# Minibinder replacements against a DUF3800 domain-containing protein

The target was a DUF3800 domain-containing protein from an Armatimonadota bacterium.

Target sequence: MDNHPNKFVIYIDESGDLGFAPGSSRFFVIVCLVSRCTENYLIKRCVRKFKKKRNLSADVELKASNTRLAHRNEFCRSLSRLPCSVHYIVVDKSNVEPKLRQDTNILYNYMAGLLLAPVMAEMDNAVINLDSRTVKVASGNSLSEYLRIKLWYEMNSLVSVEFAYLDSRDCLGIQAADMISNAVFRYYENKDSSGIKLLRKLLNGEKKLFFGGSTNKKRHPASG

Starting minibinder: SEEERENLREFISFTARMLRKMSRVGLDTSREEKILSEIARELSKPNPDFDRIKKKIKGLQKLIRELIELVMDDNGEIKPLKKN

Structure prediction before any mutation:
């Protein structure tokens, strides 16, 4: 019995931070790793095989921050062979308007909506998996309302949207998304394209939220 | 299917809440509420006509989009209408 072939699993992860204090990253990235429900096991298998190859216990969380660059890139190469897609949105925080700096939940939801709505509009059902330890907060409820308004009324979709807030230690798909978000983040923040190039076959949506940038708007040090 | 029925129940429930919020700020939502009630009634039947339901929903989505443009701010919050 086939069980709705347009059903999908989406894994979300972020890189950088939404802070604007000194020491904060310049860029903030949200990625989504998308697979059909019937093919999702391939992502989990890819993560498990990689841990085994690296002689890591199955219980150890795969994290980009704890993985050597060459091994991170090896993972990206392995993932690139799977029937899945990667979409991302990146913000240049140096260009974010003052109103959005005061409420980072609004910025997050705006970014997530721009990222997810086009991806999800033609689906029958999507389960969105997010790390429960990620920023925060009441934004989970406001994200679900914001996304449903965008999908159901702006895009005329009837997609069923489910949210799962999981501990990334217990979700292999989020661990894969962590490796992807790292590859995208390194490209923008550190000018290191080595990971994102390996993911090229999977990249199916890239959005830059740069607010017109410096090319359209002059920034004077004394403007106040 | 039962999944299709459940998805449409979620749409109906969410839409009813939205229409109530819009009505509280002064919009006349009676037409949209009537259409939603017709959809809910059909969906509750043992063998709903899903094609007819989806057609009614497409019409309703357009009407609700117009209401949203009147009362919803950039943050997705519904604001009171200013009447003369």
């Amino acid at each position: 019995m086939d069980n709705h072939p347009n059903k999908f699993v989406i894994y979300i992860d972020e890189s950088g931070d939404l802070g604007f204090a000194p020491g904060s990253s310049r860029f903030f990235v949200i990625v989504c790793l998308v697979s059909r429900c019937t093919e999702n096991y391939l992502i989990k298998r890819c993560v498990r095989k990689f841990k085994k190859k690296r002689n890591l216990s199955a219980d150890v969380e795969l994290k980009a921050s704890n993985t050597r660059l060459a091994h991170r890139n090896e993972f990206c190469r392995s993932l690139s062979r799977l029937p899945c897609s990667v979409h991302y949105i990146v913000v240049d925080k140096s260009n974010v308007e003052p109103k959005l700096r005061q409420d980072t939940n609004i910025l997050y939801n705006y970014m997530a909506g721009l990222l997810l709505a086009p991806v999800m509009a033609e689906m029958d059902n999507a389960v969105i998996n997010l790390d429960s330890r990620t920023v925060k907060v009441a934004s989970g409820n406001s994200l679900s309302e914001y996304l449903r308004i965008k999908l159901w009324y702006e895009m005329n979709s009837l997609v069923s949207v489910e949210f799962a807030y999981l501990d990334s230690r217990d979700c292999l798909g989020i661990q894969a998304a962590d490796m992807i978000s790292n590859a995208v983040f390194r490209y923008y923040e550190n000018k290191d394209s080595s990971g994102i190039k390996l993911l090229r076959k999977l990249l199916n949506g890239e959005k830059k939220l740069f607010f017109g940038g410096s090319t359209n708007k002059k920034r004077h040090p004394a403007s106040g | 299917s039962e999944e299709e029925r459940e998805n449409l129940r979620e749409f109906i429930s969410f839409t009813a809440r939205m229409l109530r919020k819009m009505s509280r700020v002064g919009l006349d939502t009676s037409r949209e509420e009537k259409i939603l009630s017709e959809i809910a009634r059909e969906l509750s039947k043992p063998n709903p006509d899903f094609d007819r339901i989806k057609k009614k929903i497409k019409g309703l989505q357009k009407l609700i989009r117009e209401l949203i443009e009147l009362v919803m701010d950039d943050n997705g919050e519904i604001k009171p209408l200013k009447k003369n």

Every structure and every verdict below comes from prediction, and no affinity was measured.

## The helical face and the C-terminal loop

The first mutant combined F14Q/Q61W/I68L. In the starting design, F14 on binder helix 1 lay against target E145, R148, I149, W152 and Y153. On helix 3, Q61 hydrogen-bonded to the backbone of target W152 and S157 and touched N156, while I68 rested on target Y153. Predicted affinity was far lower, and the starting sequence remained the working design. The mutant could not be placed on the target with confidence. It had lost a broad aromatic contact and a hydrogen-bonding amide together, so this result alone could not assign the damage to one replacement.

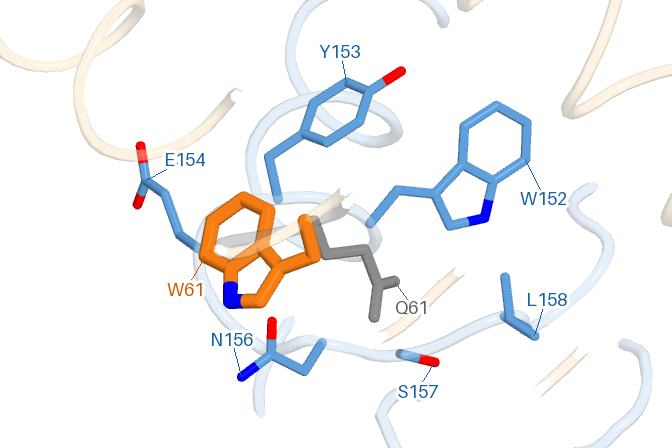
Q61W, with the mutant laid onto the earlier design's pose, near target W152, Y153, E154, N156, S157 and L158; the old side chain is gray, the new one orange and the target's residues blue. Throughout, dashed lines are the polar contacts of just the one model drawn; a bond that most other predictions lack is treated as absent in the text.

K79Y changed a lysine in the binder's C-terminal loop that had no lasting contact with the target. Predicted affinity was essentially unchanged, and the lysine was kept. The tyrosine found no stable partner either, which suggested that, with the loop as it stood, this side chain contributed little to the interface.

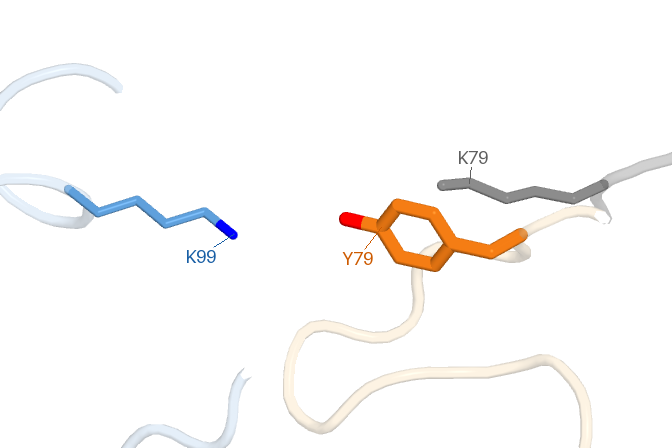
K79Y in the binder loop, shown with target K99.

Q61W was then made alone, replacing the glutamine that bonded to the backbone of target W152 and S157. This mutant was a far poorer predicted binder and was set aside. Again no reliable pose emerged, so one replacement was enough to reproduce the behavior of the triple mutant. A glutamine amide can both donate and accept hydrogen bonds, which suits an exposed stretch of backbone where a target helix ends. The bulky, rigid indole probably could neither reproduce those bonds nor fit the space.

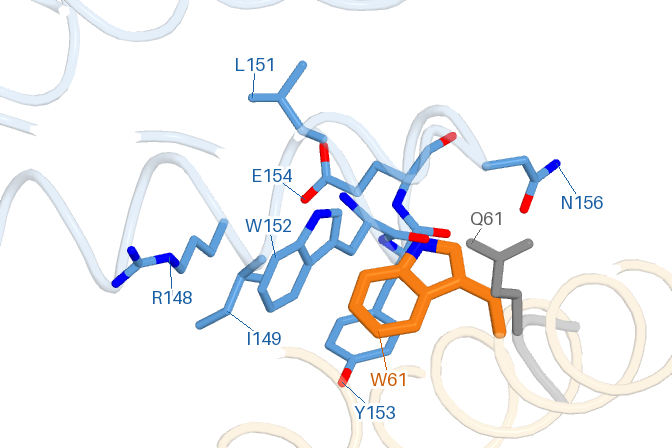
Q61W, with the mutant laid onto the earlier design's pose, among target R148, I149, L151, W152, Y153, E154 and N156.

F14A removed the helix 1 ring that spanned five target residues from E145 to Y153. Predicted affinity was lower, and the working design kept its phenylalanine. Alanine reached only target W152. The likely cost was the uncovering of a largely nonpolar patch, formed by target I149, the two aromatic rings and the aliphatic stems of E145 and R148.

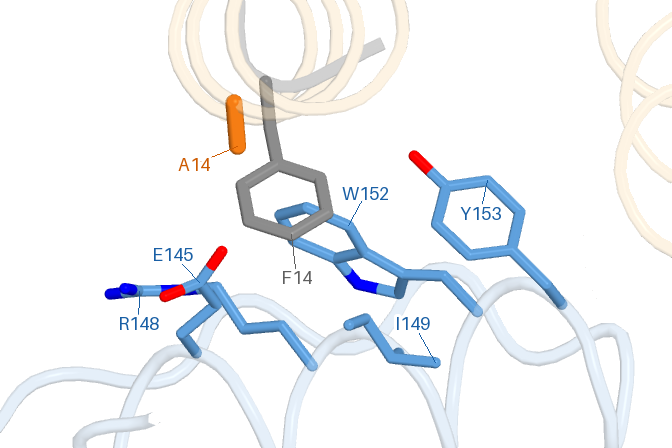
F14A facing target E145, R148, I149, W152 and Y153.

In F11L/K21L/M72G, three parts of the binder changed at once. F11 on helix 1 had contacted target W152, Y153 and L158; K21, farther along that helix, had only grazed target E145; and M72, in the loop after helix 3, had leaned on target I149. The result was a poorer predicted binder, and none of the replacements was retained. Its position on the target was uncertain, leaving no new contacts to interpret. Shrinking two hydrophobic contact residues could have loosened the packing, but the individual effects were not separated.

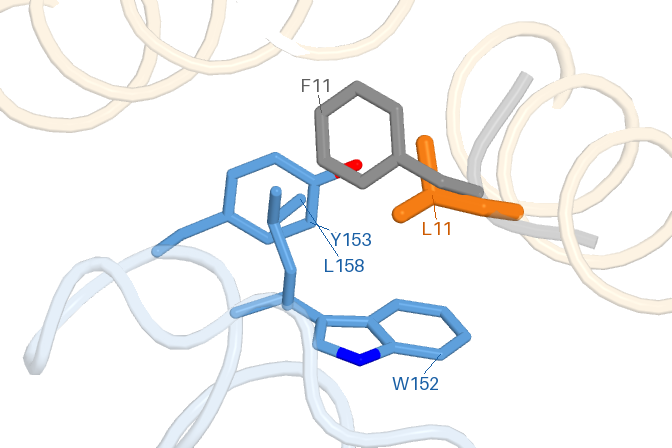
F11L beside target W152, Y153 and L158.

T15E replaced a helix 1 threonine that hydrogen-bonded to target Y153. Predicted affinity fell a long way, so the working design stayed as it was. The modelling gave no trustworthy complex. Target Y153 was already surrounded by binder F11, F14, I64 and I68, and a longer, charged side chain would probably be hard to accommodate in such a close, nonpolar setting. A small neutral hydroxyl could supply a polar partner without that burden.

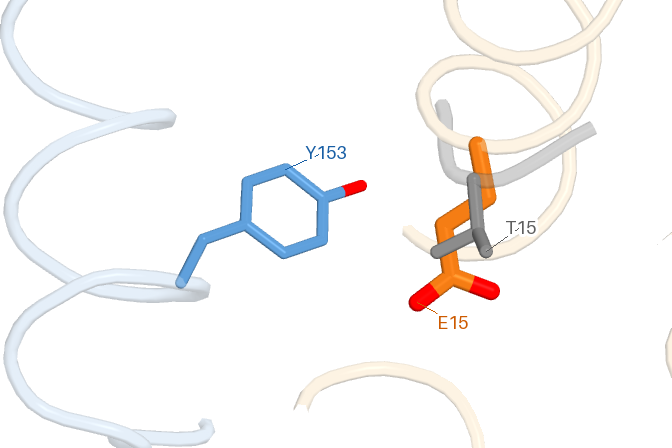
T15E next to target Y153.

## Helix 1 and the surroundings of target Y153

Near the binder's N-terminus, E3L replaced a glutamate that formed a salt bridge with target K7. The mutant was neither a better nor a poorer predicted binder, and it was not adopted. Leucine made only glancing contact with that lysine. The salt bridge thus appeared dispensable, as is common at the edge of an interface, where water competes for both charges.

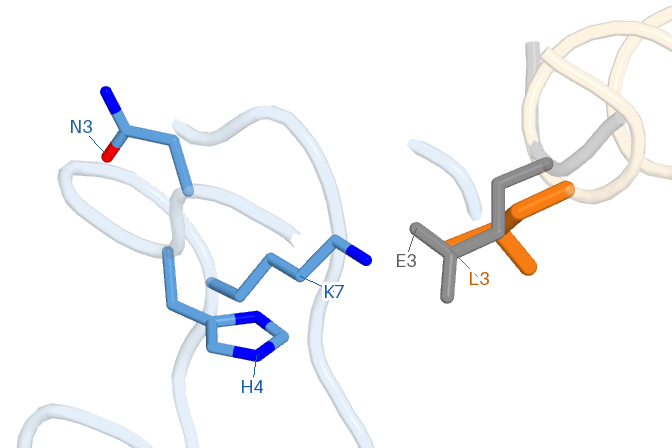
E3L with target N3, H4 and K7.

F14Q, previously part of a triple mutant, was tested by itself at the position where the ring covered target E145, R148, I149, W152 and Y153. Predicted affinity was lower, and F14 stayed. Glutamine, like alanine, retained only the contact with target W152. Its extra length recovered none of the other contacts, suggesting that this patch needed a broad, flat, nonpolar surface.

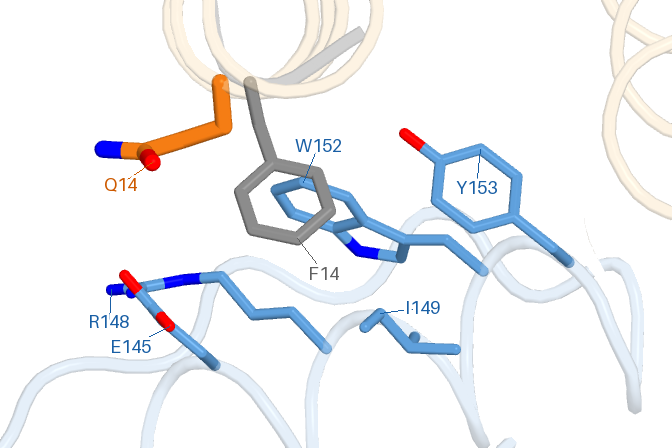
F14Q against target E145, R148, I149, W152 and Y153.

M18F/I64Y/I68L altered three hydrophobic contacts: M18 on helix 1 had touched target I149, and I64 and I68 on helix 3 had both touched target Y153. This was a much poorer predicted binder and was discarded. No dependable binding geometry was found. Two added rings may have overcrowded the space around the target helix, although the change in branching at position 68 could also have contributed.

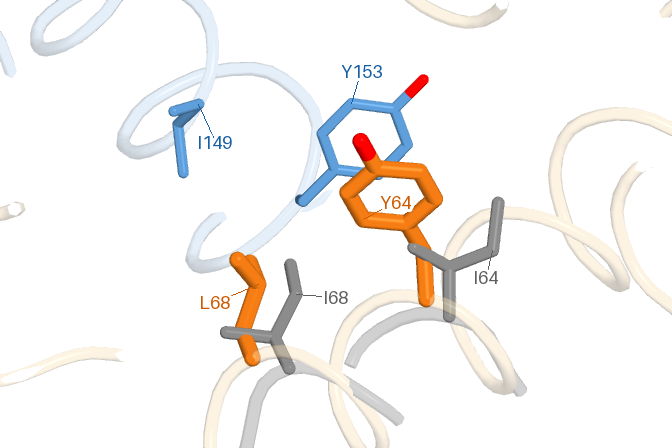
I68L and I64Y near target I149 and Y153.

E3T exchanged the glutamate paired with target K7 for a short polar residue. Predicted affinity hardly moved, and E3 remained in the working design. Threonine only brushed the target lysine. Together with the leucine result, this indicated that neither charge nor polarity mattered much at this binder position.

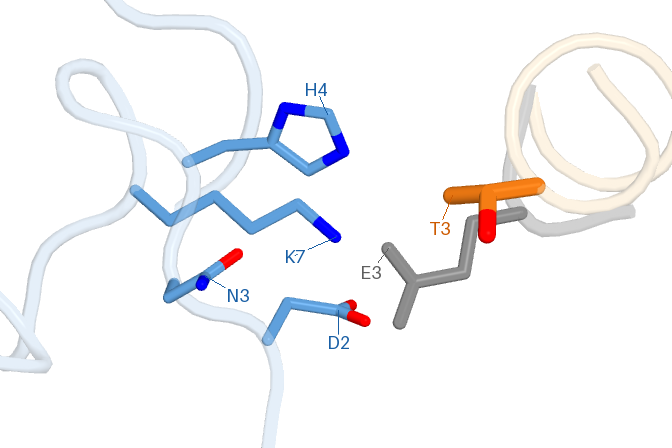
E3T with target D2, N3, H4 and K7.

I68N put an amide in place of the helix 3 isoleucine that lay on target Y153. The replacement lowered predicted affinity and was dropped. Asparagine made only marginal contact with target I149 and Y153, and binder M18 also lost its packing against I149. The isoleucine therefore seemed to do two jobs, covering the target tyrosine and helping to hold a neighboring binder side chain in place.

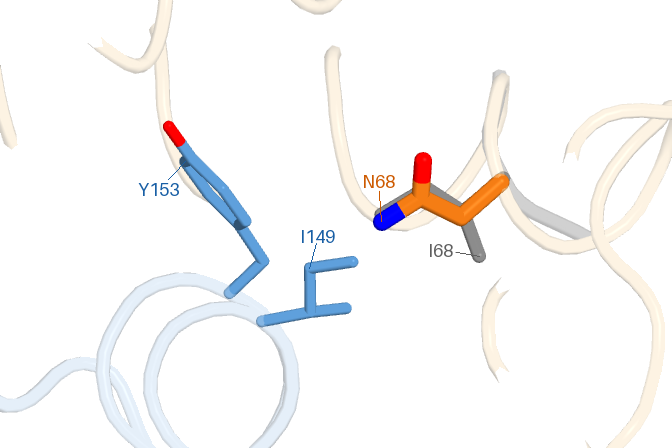
I68N facing target I149 and Y153.

T15S removed one methyl group from the threonine that hydrogen-bonded to target Y153. Predicted affinity was higher, and this mutant became the working design. Serine kept the same hydrogen bond, so the contacts at this position did not explain the gain. Losing the branch may have eased crowding or let the hydroxyl align better. That reading also fitted the result with glutamate, which had brought more bulk and a charge to the same place.

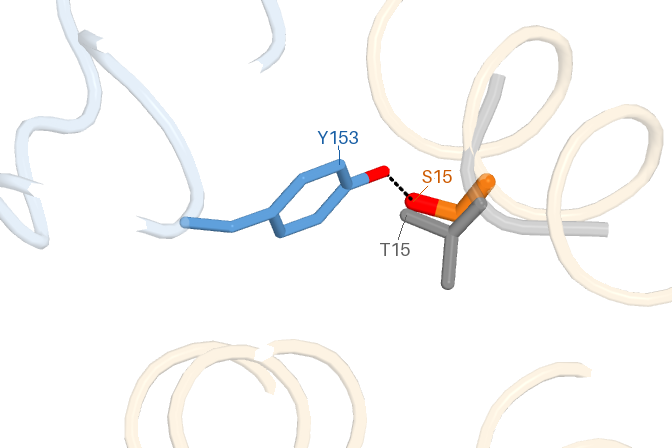
T15S beside target Y153.

## The polar rim and the hydrophobic center

N7D/K21Q/R65E was built on the S15 design. There, N7 on binder helix 1 touched and hydrogen-bonded to target S160, and K21 formed a salt bridge with target E145. R65 on helix 3 lay against target Y153 and bonded to the backbone of E154. The mutant was a poorer predicted binder than the working design and was not carried forward. D7 still touched target S160 and E65 still touched target Y153, but both hydrogen bonds were gone, and Q21 had no persistent partner. All three replacements also made the binder more negative, which may have been unfavorable near target E145 and E154. No single loss could be held responsible.

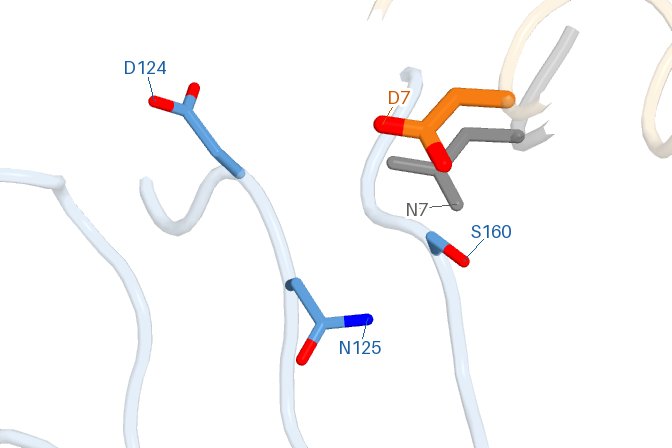
N7D with target D124, N125 and S160.

F14L/M18W/E77S changed the ring spanning target E145 to Y153, the methionine on target I149 and a loop glutamate that just reached target N141. Predicted affinity was far lower, leaving the working design unchanged. L14 kept target E145, R148 and W152 but lost I149 and Y153. W18 contacted target I149, and S77 skimmed target I106. Elsewhere, binder N7 lost its hydrogen bond to target S160, and binder R65 and M72 no longer packed against target Y153 and I149, respectively. Such scattered losses suggested that a smaller residue at 14 and a larger one at 18 had disturbed the seating of the whole face, though neither replacement was isolated.

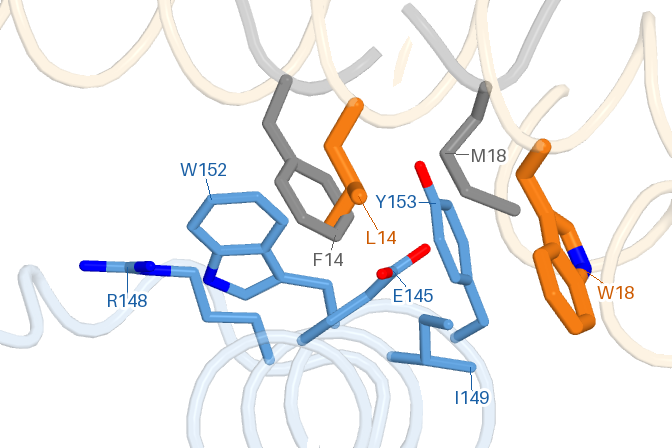
F14L and M18W against target E145, R148, I149, W152 and Y153.

F11Y added a hydroxyl to the helix 1 ring that, in the working design, contacted target W152 and Y153. It made the design a poorer predicted binder, and phenylalanine was retained. Tyrosine kept both contacts and also reached target L158, so lost packing did not account for the result. One possibility was that the hydroxyl paid a desolvation cost in nonpolar surroundings without finding a hydrogen-bond partner.

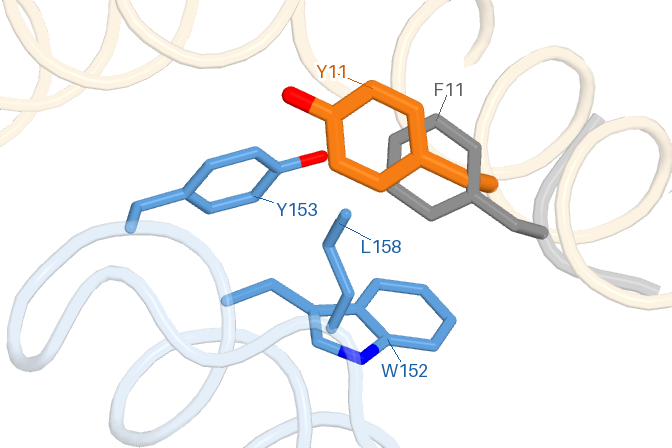
F11Y among target W152, Y153 and L158.

E3K reversed the charge of the binder residue paired with target K7. Predicted affinity was about the same, and the replacement was not taken up. The new lysine formed a salt bridge with target E162 instead. With acidic, basic, polar and hydrophobic residues all performing alike, neither ion pair appeared to add much.

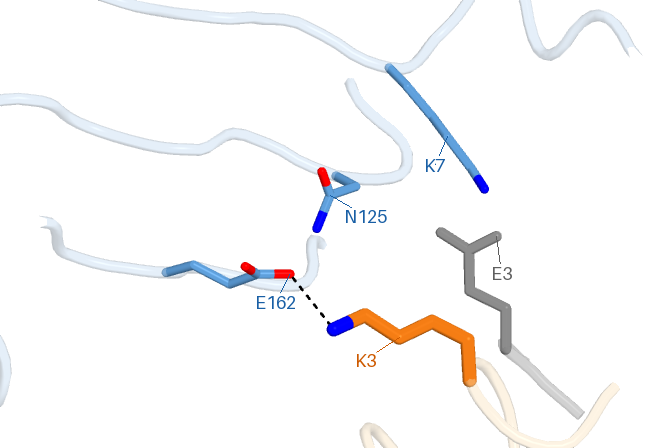
E3K with target K7, N125 and E162.

M18Q/I78G/K79Y combined a replacement on helix 1 with two in the C-terminal loop. M18 had rested on target I149, whereas I78 and K79 had no consistent contact with the target. This mutant had higher predicted affinity and became the working design. The binder shifted on the target. Q18 kept the contact with target I149 and added a hydrogen bond to E145, Y79 settled against target Y146 and I149, and G78 lightly touched Y146. Binder E77 gained packing on target Y110, while binder M72 lost its contact with target I149.

Glutamine plausibly suited a boundary between nonpolar and charged target residues, being about as slender as methionine but with a polar tip. K79Y alone had made no difference in the starting design, so its new contacts seemed to depend on context, perhaps on glycine freeing the loop to turn. The gain could be credited only to the three replacements together.

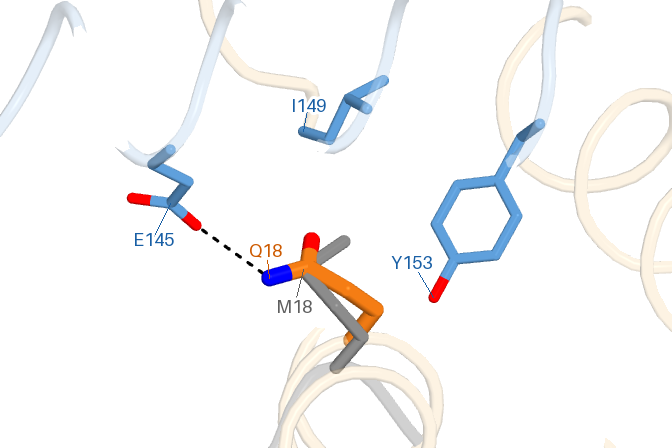
M18Q facing target E145, I149 and Y153.

## The resulting interface

The best design overall carried T15S/M18Q/I78G/K79Y. It was a far better predicted binder than the starting design, and its interface was modelled with confidence.

Final minibinder: SEEERENLREFISFSARQLRKMSRVGLDTSREEKILSEIARELSKPNPDFDRIKKKIKGLQKLIRELIELVMDDNGEGYPLKKN

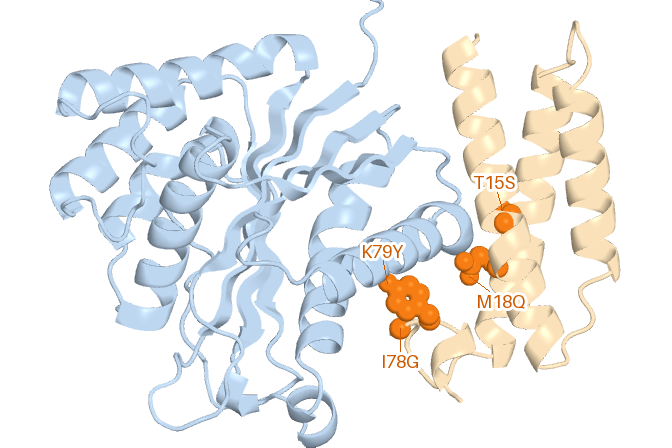
The whole final complex, with the target in pale blue, the binder in pale orange and the side chains that differ from the start as orange spheres.

The predictions favored a binder that closely enclosed target I149, W152 and Y153. Phenylalanine was the preferred residue at binder positions 11 and 14, with a branched hydrophobe at 68 and, on weaker evidence, at 64. Two polar positions complemented that packing: a small, unbranched hydroxyl at 15 for target Y153, and glutamine at 61 for the backbone of target W152 and S157.

Support for the periphery came only from combined replacements. It pointed to keeping binder N7 near target S160 and the basic K21 and R65 near target E145 and E154, and to pairing Q18 with a glycine-tyrosine loop that reached target Y146 and I149. Binder position 3 tolerated every residue tried. The changes to avoid, by these predictions, were a smaller or polar residue at 14, a hydroxyl on the ring at 11, a long charged side chain at 15, a bulky ring at 61 and an amide at 68. Aromatic residues at 18 and 64 were also suspect, having appeared only in mutants with far lower predicted affinity.